Target, a DUF3828 domain-containing protein from Chitinophaga: MKLNLMTVRSVFMLAAACTLFGLRANAQAPVANDSAVTMLKQFYTVYITEGAKMTEDFKKLDLLKKKYCTTKLLYKIKHTELDADPFLNAQDVDGSWVKTLSVNKDPRKEKGYIVSFRGVESNTKITVRLQVTKEKENYKIDIIEGL

Starting binder, a 94-residue minibinder: DDDDPDAVTIRYLDSRGEWVPVRLPRELARILDDDGRPDYDDRLDPFEQFLVRRLTLRFIRAAAREGVDIFSPEFLDRVVDVARELYLRALEAQ

Structure prediction before any mutation:
């Protein structure tokens, strides 16, 4: 009697756990009103727009990074030799990227986000995977994956 | 590159996310690579050095698209001046 009850409960609990696990994975897709998403859209819109100007405003870009990035991330960027812009995964900037800018939650990472944009002449999206943290009242970029 | 001692080919990560070859005069490529050397008063961090290289290369590529002879000594002198000005602007913004 005890063994049969334990066996039935174990099978039920395992099935319930698998069901809840699957439901959690499916539920992460929509994050339209996520404050981290809003922060990333604001950052990337300005970053791309200013970076695409023929003469970039170095001070404006520095202030933008200080506002939206953690001290840890800024330290890493300042001490890593760079082949490309780590925020863009590209060496240069195209102002038209703002028109296709997309930000979505990364379902594989609790604090992960996927930023993507496309050149007007390309069918291939550029993708940047980020992690965002909250410092007091502000969302900030904390990790650029691959940096 | 190997068959032209006055030219090199660098790889450029374009707006599609693809590495493409760019053929440059050797002296211009040296300007792009040497921004962080001690003899340039290495006061820029790696990101600032990257930005100066990006803007300098942007200037070179724009001039090439407009038909400027980027292999001329006159253009080399102009690129040196542009790179120096960008370096000073980056310092001023710190």
């Amino acid at each position: 009697m005890k063994l049969n009850l334990m066996t039935v409960r174990s099978v039920f609990m395992l099935a319930a756990a698998c069901t809840l696990f699957g439901l959690r994975a499916n539920a992460q897709a929509p994050v339209a009103n996520d404050s981290a998403v809003t922060m990333l859209k604001q950052f990337y819109t300005v970053y791309i727009t200013e970076g695409a100007k023929m003469t970039e405003d170095f001070k404006k870009l520095d202030l933008l990074k200080k506002k939206y990035c953690t001290t840890k991330l800024l330290y890493k960027i300042k001490h890593t030799e760079l082949d490309a812009d780590p925020f863009l995964n590209a060496q240069d900037v195209d102002g038209s990227w703002v028109k296709t800018l997309s930000v979505n939650k990364d379902p594989r990472k609790e604090k992960g986000y996927i930023v993507s944009f496309r050149g007007v002449e390309s069918n291939t999206k550029i993708t940047v995977r980020l992690q965002v943290t909250k410092e007091k009242e502000n969302y900030k970029i904390d990790i650029i994956e691959g940096l | 590159d190997d068959d032209d001692p006055d030219a090199v080919t660098i790889r450029y990560l374009d707006s599609r996310g693809e590495w493409v070859p760019v053929r440059l005069p050797r002296e211009l490529a040296r300007i792009l690579d040497d921004d962080g050397r001690p003899d340039y008063d290495d006061r820029l961090d790696p990101f600032e050095q990257f930005l100066v290289r990006r803007l300098t290369l942007r200037f070179i590529r724009a001039a090439a698209r407009e038909g400027v002879d980027i292999f001329s000594p006159e253009f080399l002198d102009r690129v040196v001046d542009v790179a120096r000005e960008l370096y000073l602007r980056a310092l001023e913004a710190q």

The site combined helical target residues such as F58, K65 and I77 with two loop regions, around E56 and from T80 to V93, that carried several acidic side chains. The binder laid its second helix across this surface, with its first strand beside target Q91 and its third helix against target F58. All structures and binding changes here came from a computational model judging predicted interfaces, and none was measured.

The first mutant combined R54->M and R89->E, and the predicted effect on binding was strongly negative. Binder R54, in the second helix, had formed salt bridges with target E56 and D85, whereas methionine only rested against target Q91. In the third helix, E89 touched target F58 but lacked the arginine's hydrogen bond to the E56 backbone. Binder R58 also lost its salt bridge to E56. Removing positive charge beside an acidic surface was a plausible cause, though the two mutations could not be separated.

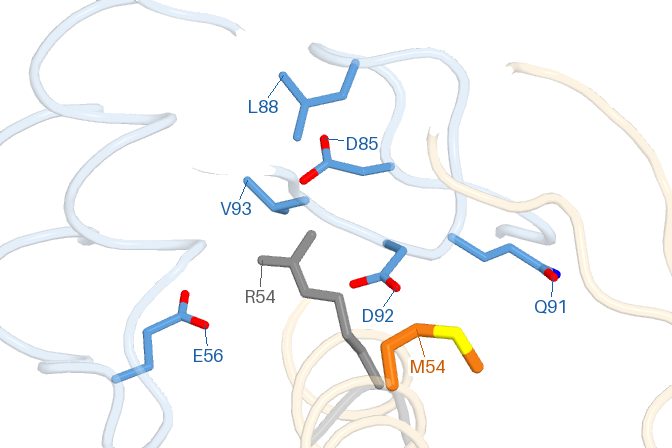
R54->M near target E56, D85 and Q91, with the old side chain in gray, the new one in orange and target residues in blue. The close-ups each come from a single predicted structure, whose polar contacts are dashed; the text follows the consensus of the predictions, so the two can differ.

With D14->E and L55->M, the binder appeared to bind more tightly in the model, and this became the parent sequence. Strand position 14 only grazed target A90 with either acid. In the second helix, M55 kept leucine's contacts with target E56 and F58 and added T55, perhaps because its longer, flexible chain reached further. Binder R54 gained a hydrogen bond to the target Q91 backbone, while R89 lost its bond to E56. The methionine offered the more visible explanation, but neither mutation was tested alone.

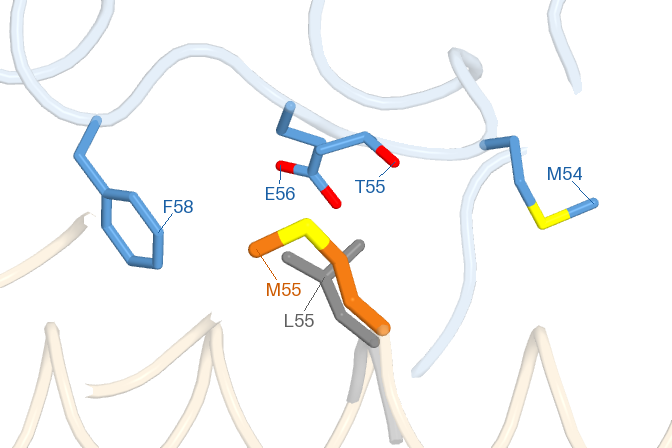
L55->M beside target T55, E56 and F58.

Next came P46->S, and binding held steady, per the model. Near the start of the binder's second helix, proline had sat against target K78, H79 and T80. Serine kept the K78 contact and hydrogen-bonded to the backbones of K78 and T80. The new polar contacts seemingly just offset the lost packing, and the parent kept proline.

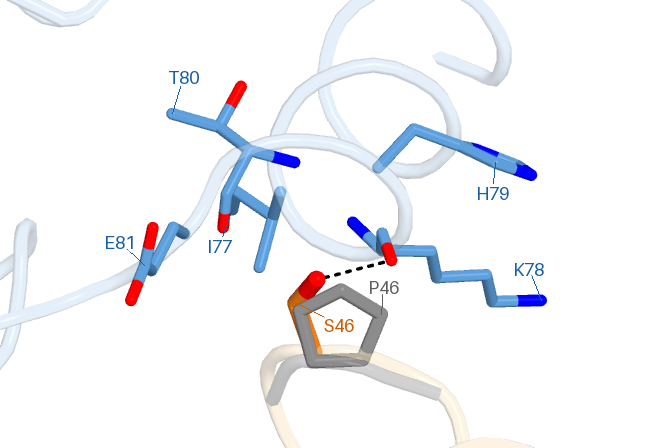
P46->S beside target K78, H79 and T80.

Under M55->R, predicted binding was worse. The arginine made a salt bridge with target E56 and a hydrogen bond to the K53 backbone, but gave up methionine's contacts with T55 and F58. Binder V52 also came off target F58. This suggested that nonpolar cover for that ring was worth more here than another charge pair, so M55 stayed.

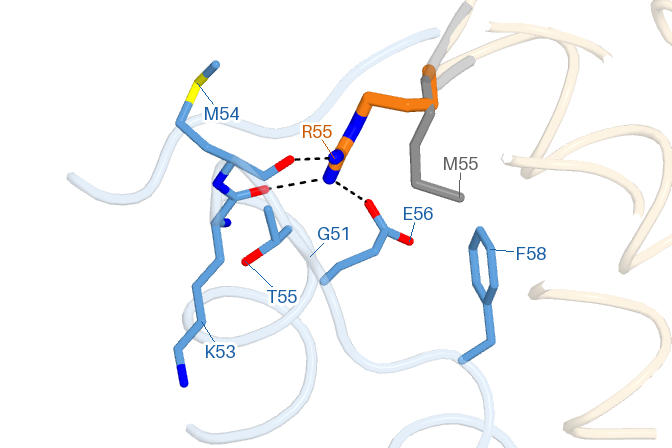
M55->R among target K53, T55, E56 and F58.

When F47->K was introduced, binding was predicted to weaken sharply. The binder's phenylalanine, early in the second helix, had nestled against target K65, I77 and L82, and lysine retained only I77. An aromatic ring suits aliphatic side chains and the hydrocarbon stem of a lysine, so replacing it with a positive charge probably cost considerable hydrophobic contact.

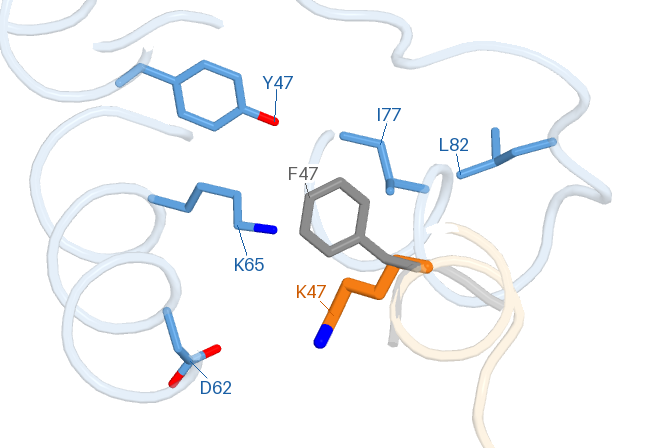
F47->K near target K65, I77 and L82.

With E48->L and V52->Y, both in the second helix, the modelled binder may well have bound less avidly. L48 settled against target F58, which the glutamate had only brushed, but Y52 made no stable target contact where valine had touched that same ring. The pose shifted, and the contacts of the binder's first strand rearranged. Tyrosine may have been too bulky, although the pairing left the blame uncertain. Neither mutation was kept.

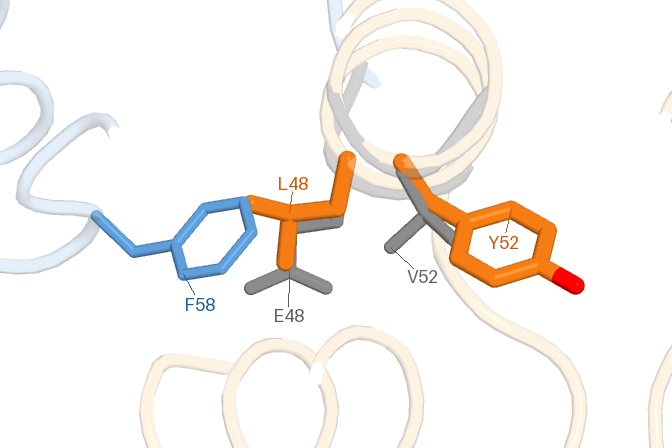
E48->L and V52->Y with target F58.

The computed effect of E48->D on binding was neutral. Both acids lay at the fringe of target F58, so shortening the side chain had little to disturb. Binder R54 lost its hydrogen bond to the target Q91 backbone at no evident cost, and the parent remained as it was.

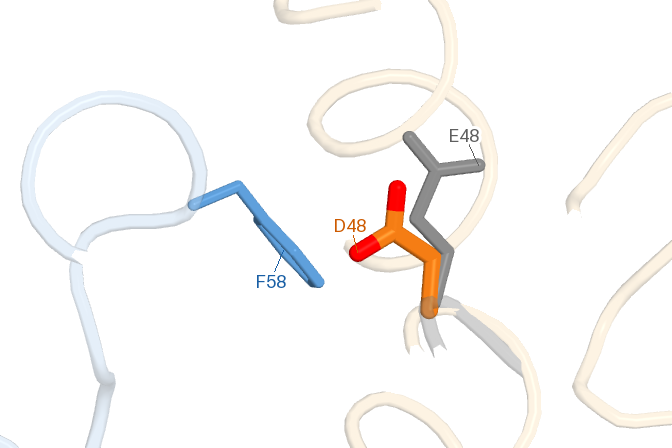
E48->D near target F58.

With F47->D and A93->Q, the binder appeared to bind far less tightly in the prediction. D47 formed salt bridges with target K65 and K78 but lost the ring's contact with L82. At the end of the third helix, Q93 kept alanine's contacts with target F58 and K59 and added hydrogen bonds to their backbones. These polar gains did not rescue the mutant. Given the earlier lysine result, losing the ring at 47 was the likelier cause, though Q93 could have contributed.

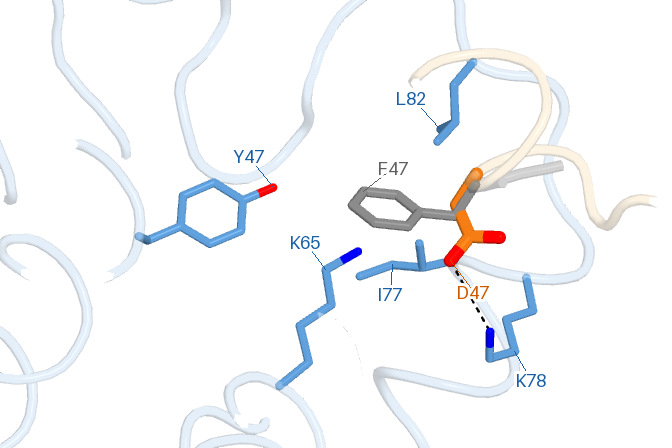
F47->D among target K65, I77, K78 and L82.

The pair R53->K and R58->H was tried in the second helix, and binding dropped steeply, per the model. Binder R53 had hydrogen-bonded to the target L82 backbone, while lysine found no lasting partner. Binder R58 had bonded to the backbones of target G51 and K53, leaned on M54 and formed salt bridges with E56 and D92. Histidine merely touched target A52. Being shorter and mostly uncharged, it presumably could not replace that network, but the cost of each mutation was unresolved.

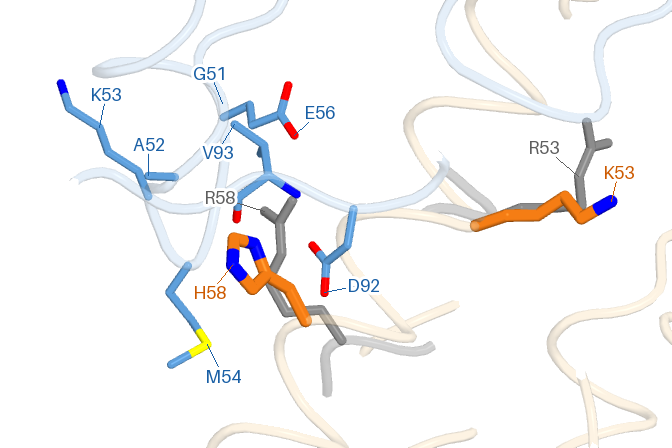
R53->K and R58->H, with target G51, K53, M54, E56 and D92.

Under F59->R, predicted binding was essentially unaffected. This second-helix phenylalanine had hardly reached target M54. Arginine lay against M54 and hydrogen-bonded to its backbone and to target T55. Such bonds at the edge of an interface compete with water, which might explain why they brought no gain. The parent kept F59.

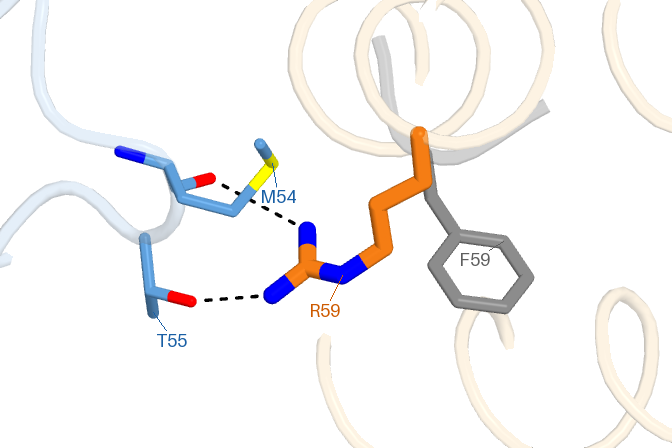
F59->R beside target M54 and T55.

When L13->R was introduced into the binder's first strand, binding was predicted to stay about the same. Leucine had touched target N89 and A90 and made main-chain hydrogen bonds with Q91. Arginine lost the packing and the backbone-to-backbone bond but kept one bond to Q91. The contacts did not explain why those losses cost so little, and the mutation was not retained.

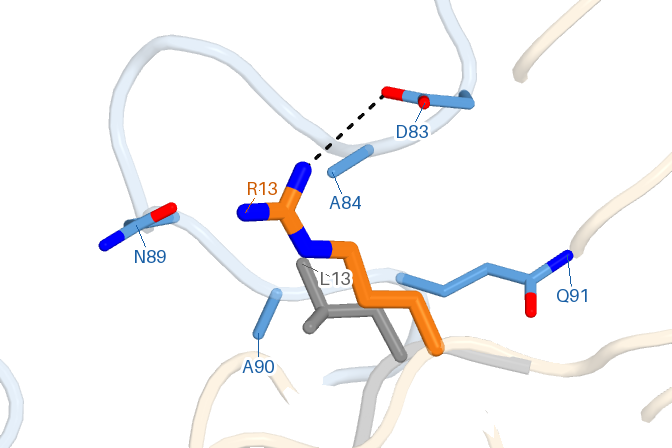
L13->R near target N89, A90 and Q91.

With L13->I, the modelled binder may well have bound more avidly, and this mutant became the parent sequence. Isoleucine preserved both hydrogen bonds with target Q91 and leaned on D83 instead of N89 and A90. Binder S15 moved from target W97 to I126, and binder R16, in the following loop, gained hydrogen bonds with target N89. Beta-branched residues favor strands, so isoleucine may have seated this whole segment better.

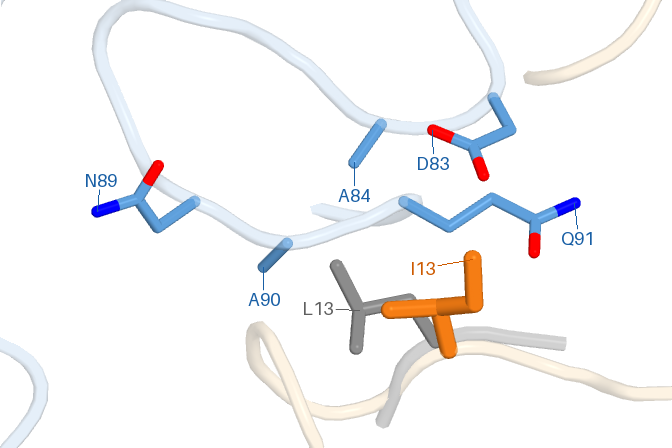
L13->I near target D83, N89, A90 and Q91.

The predicted effect of R11->E on binding was negative. Either side chain at this strand position made only glancing contact with target Q91, so direct contacts said little. Binder I13 did lose its contact with target D83, and reversing a charge near an acidic target loop could have added longer-range repulsion. R11 stayed in the parent.

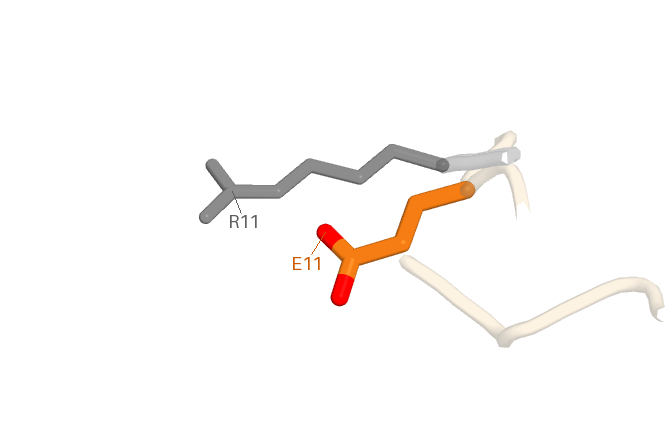
R11->E, with no target residue close enough to be drawn.

With R89->Y, the binder appeared to bind less tightly in the model. Tyrosine rested on target F58 from the third helix, as arginine had in the parent. However, binder V52 lost contact with F58, and binder R54 with target V93. The large, rigid ring may have disturbed the neighboring packing, and it was not carried forward.

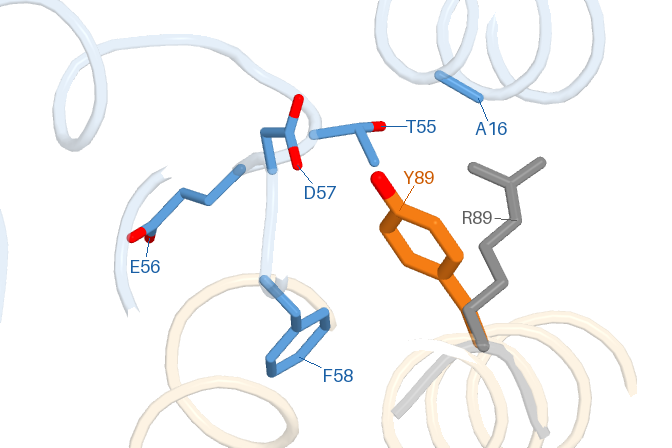
R89->Y near target E56 and F58, with the old binder laid onto the new pose.

R16->H and R58->A were tried together, and binding fell heavily, per the model. In the binder's loop, H16 lost all the contacts arginine had made with target N89. In the second helix, A58 scarcely reached target M54 and had none of the salt bridges or hydrogen bonds. Binder F50 and R53 also let go of target L82. Both mutants lacking R58 thus fared very poorly, which pointed to that arginine, although each carried a second mutation.

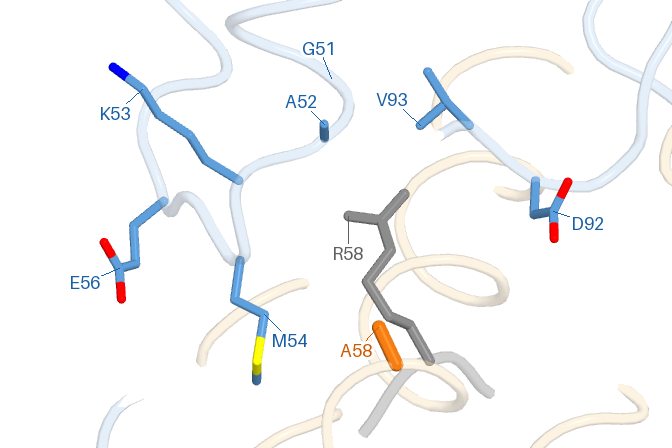
R58->A near target G51, K53, M54, E56 and D92.

Under R89->H, computed binding was about unchanged. Histidine maintained the contact with target F58, with no other contact changes. A full positive charge therefore seemed dispensable here, and the smaller ring was apparently easier to accommodate than tyrosine. The parent kept R89.

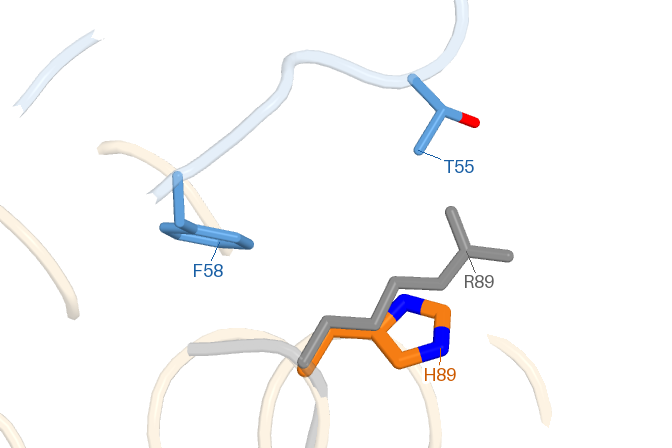
R89->H beside target T55 and F58.

The best design overall carried L13->I, D14->E and L55->M. It was predicted to bind better than the starting binder, with a confidently modelled interface.

Its sequence was: DDDDPDAVTIRYIESRGEWVPVRLPRELARILDDDGRPDYDDRLDPFEQFLVRRMTLRFIRAAAREGVDIFSPEFLDRVVDVARELYLRALEAQ

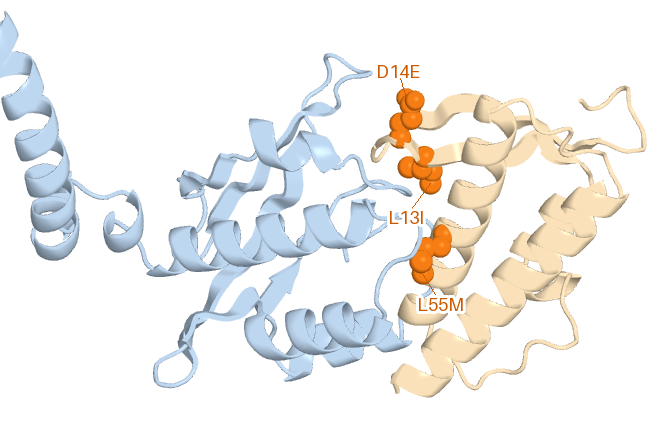
The whole final complex, with the target in pale blue, the binder in pale orange and the side chains at 13, 14 and 55 as orange spheres.

For this target, the predictions favored a helix that combined hydrophobic anchors with well-placed arginines. Binder position 47 did best with its aromatic ring against target K65, I77 and L82, with the unmutated F50 covering target L82 to D85 nearby. Around target F58, the favored arrangement was nonpolar contact from binder L51, V52, M55, A90 and A93, plus arginine or histidine at 89. Binder R54 and R58 met the target's acidic E56, D85 and D92, while R53 held the L82 backbone, though the evidence for all three came from paired mutations. Along the strand, the model preferred isoleucine at binder position 13, with its backbone bonded to target Q91 and binder R16 reaching target N89.

The predictions argued against a charge at binder position 47, arginine at 55, glutamate at 11, tyrosine at 89 and, less certainly, tyrosine at 52 or the loss of the helix arginines. Binder positions 46, 48 and 59 tolerated serine, aspartate and arginine respectively, without benefit. Extra hydrogen bonds and salt bridges were no guarantee of better predicted binding, especially where they replaced hydrophobic packing.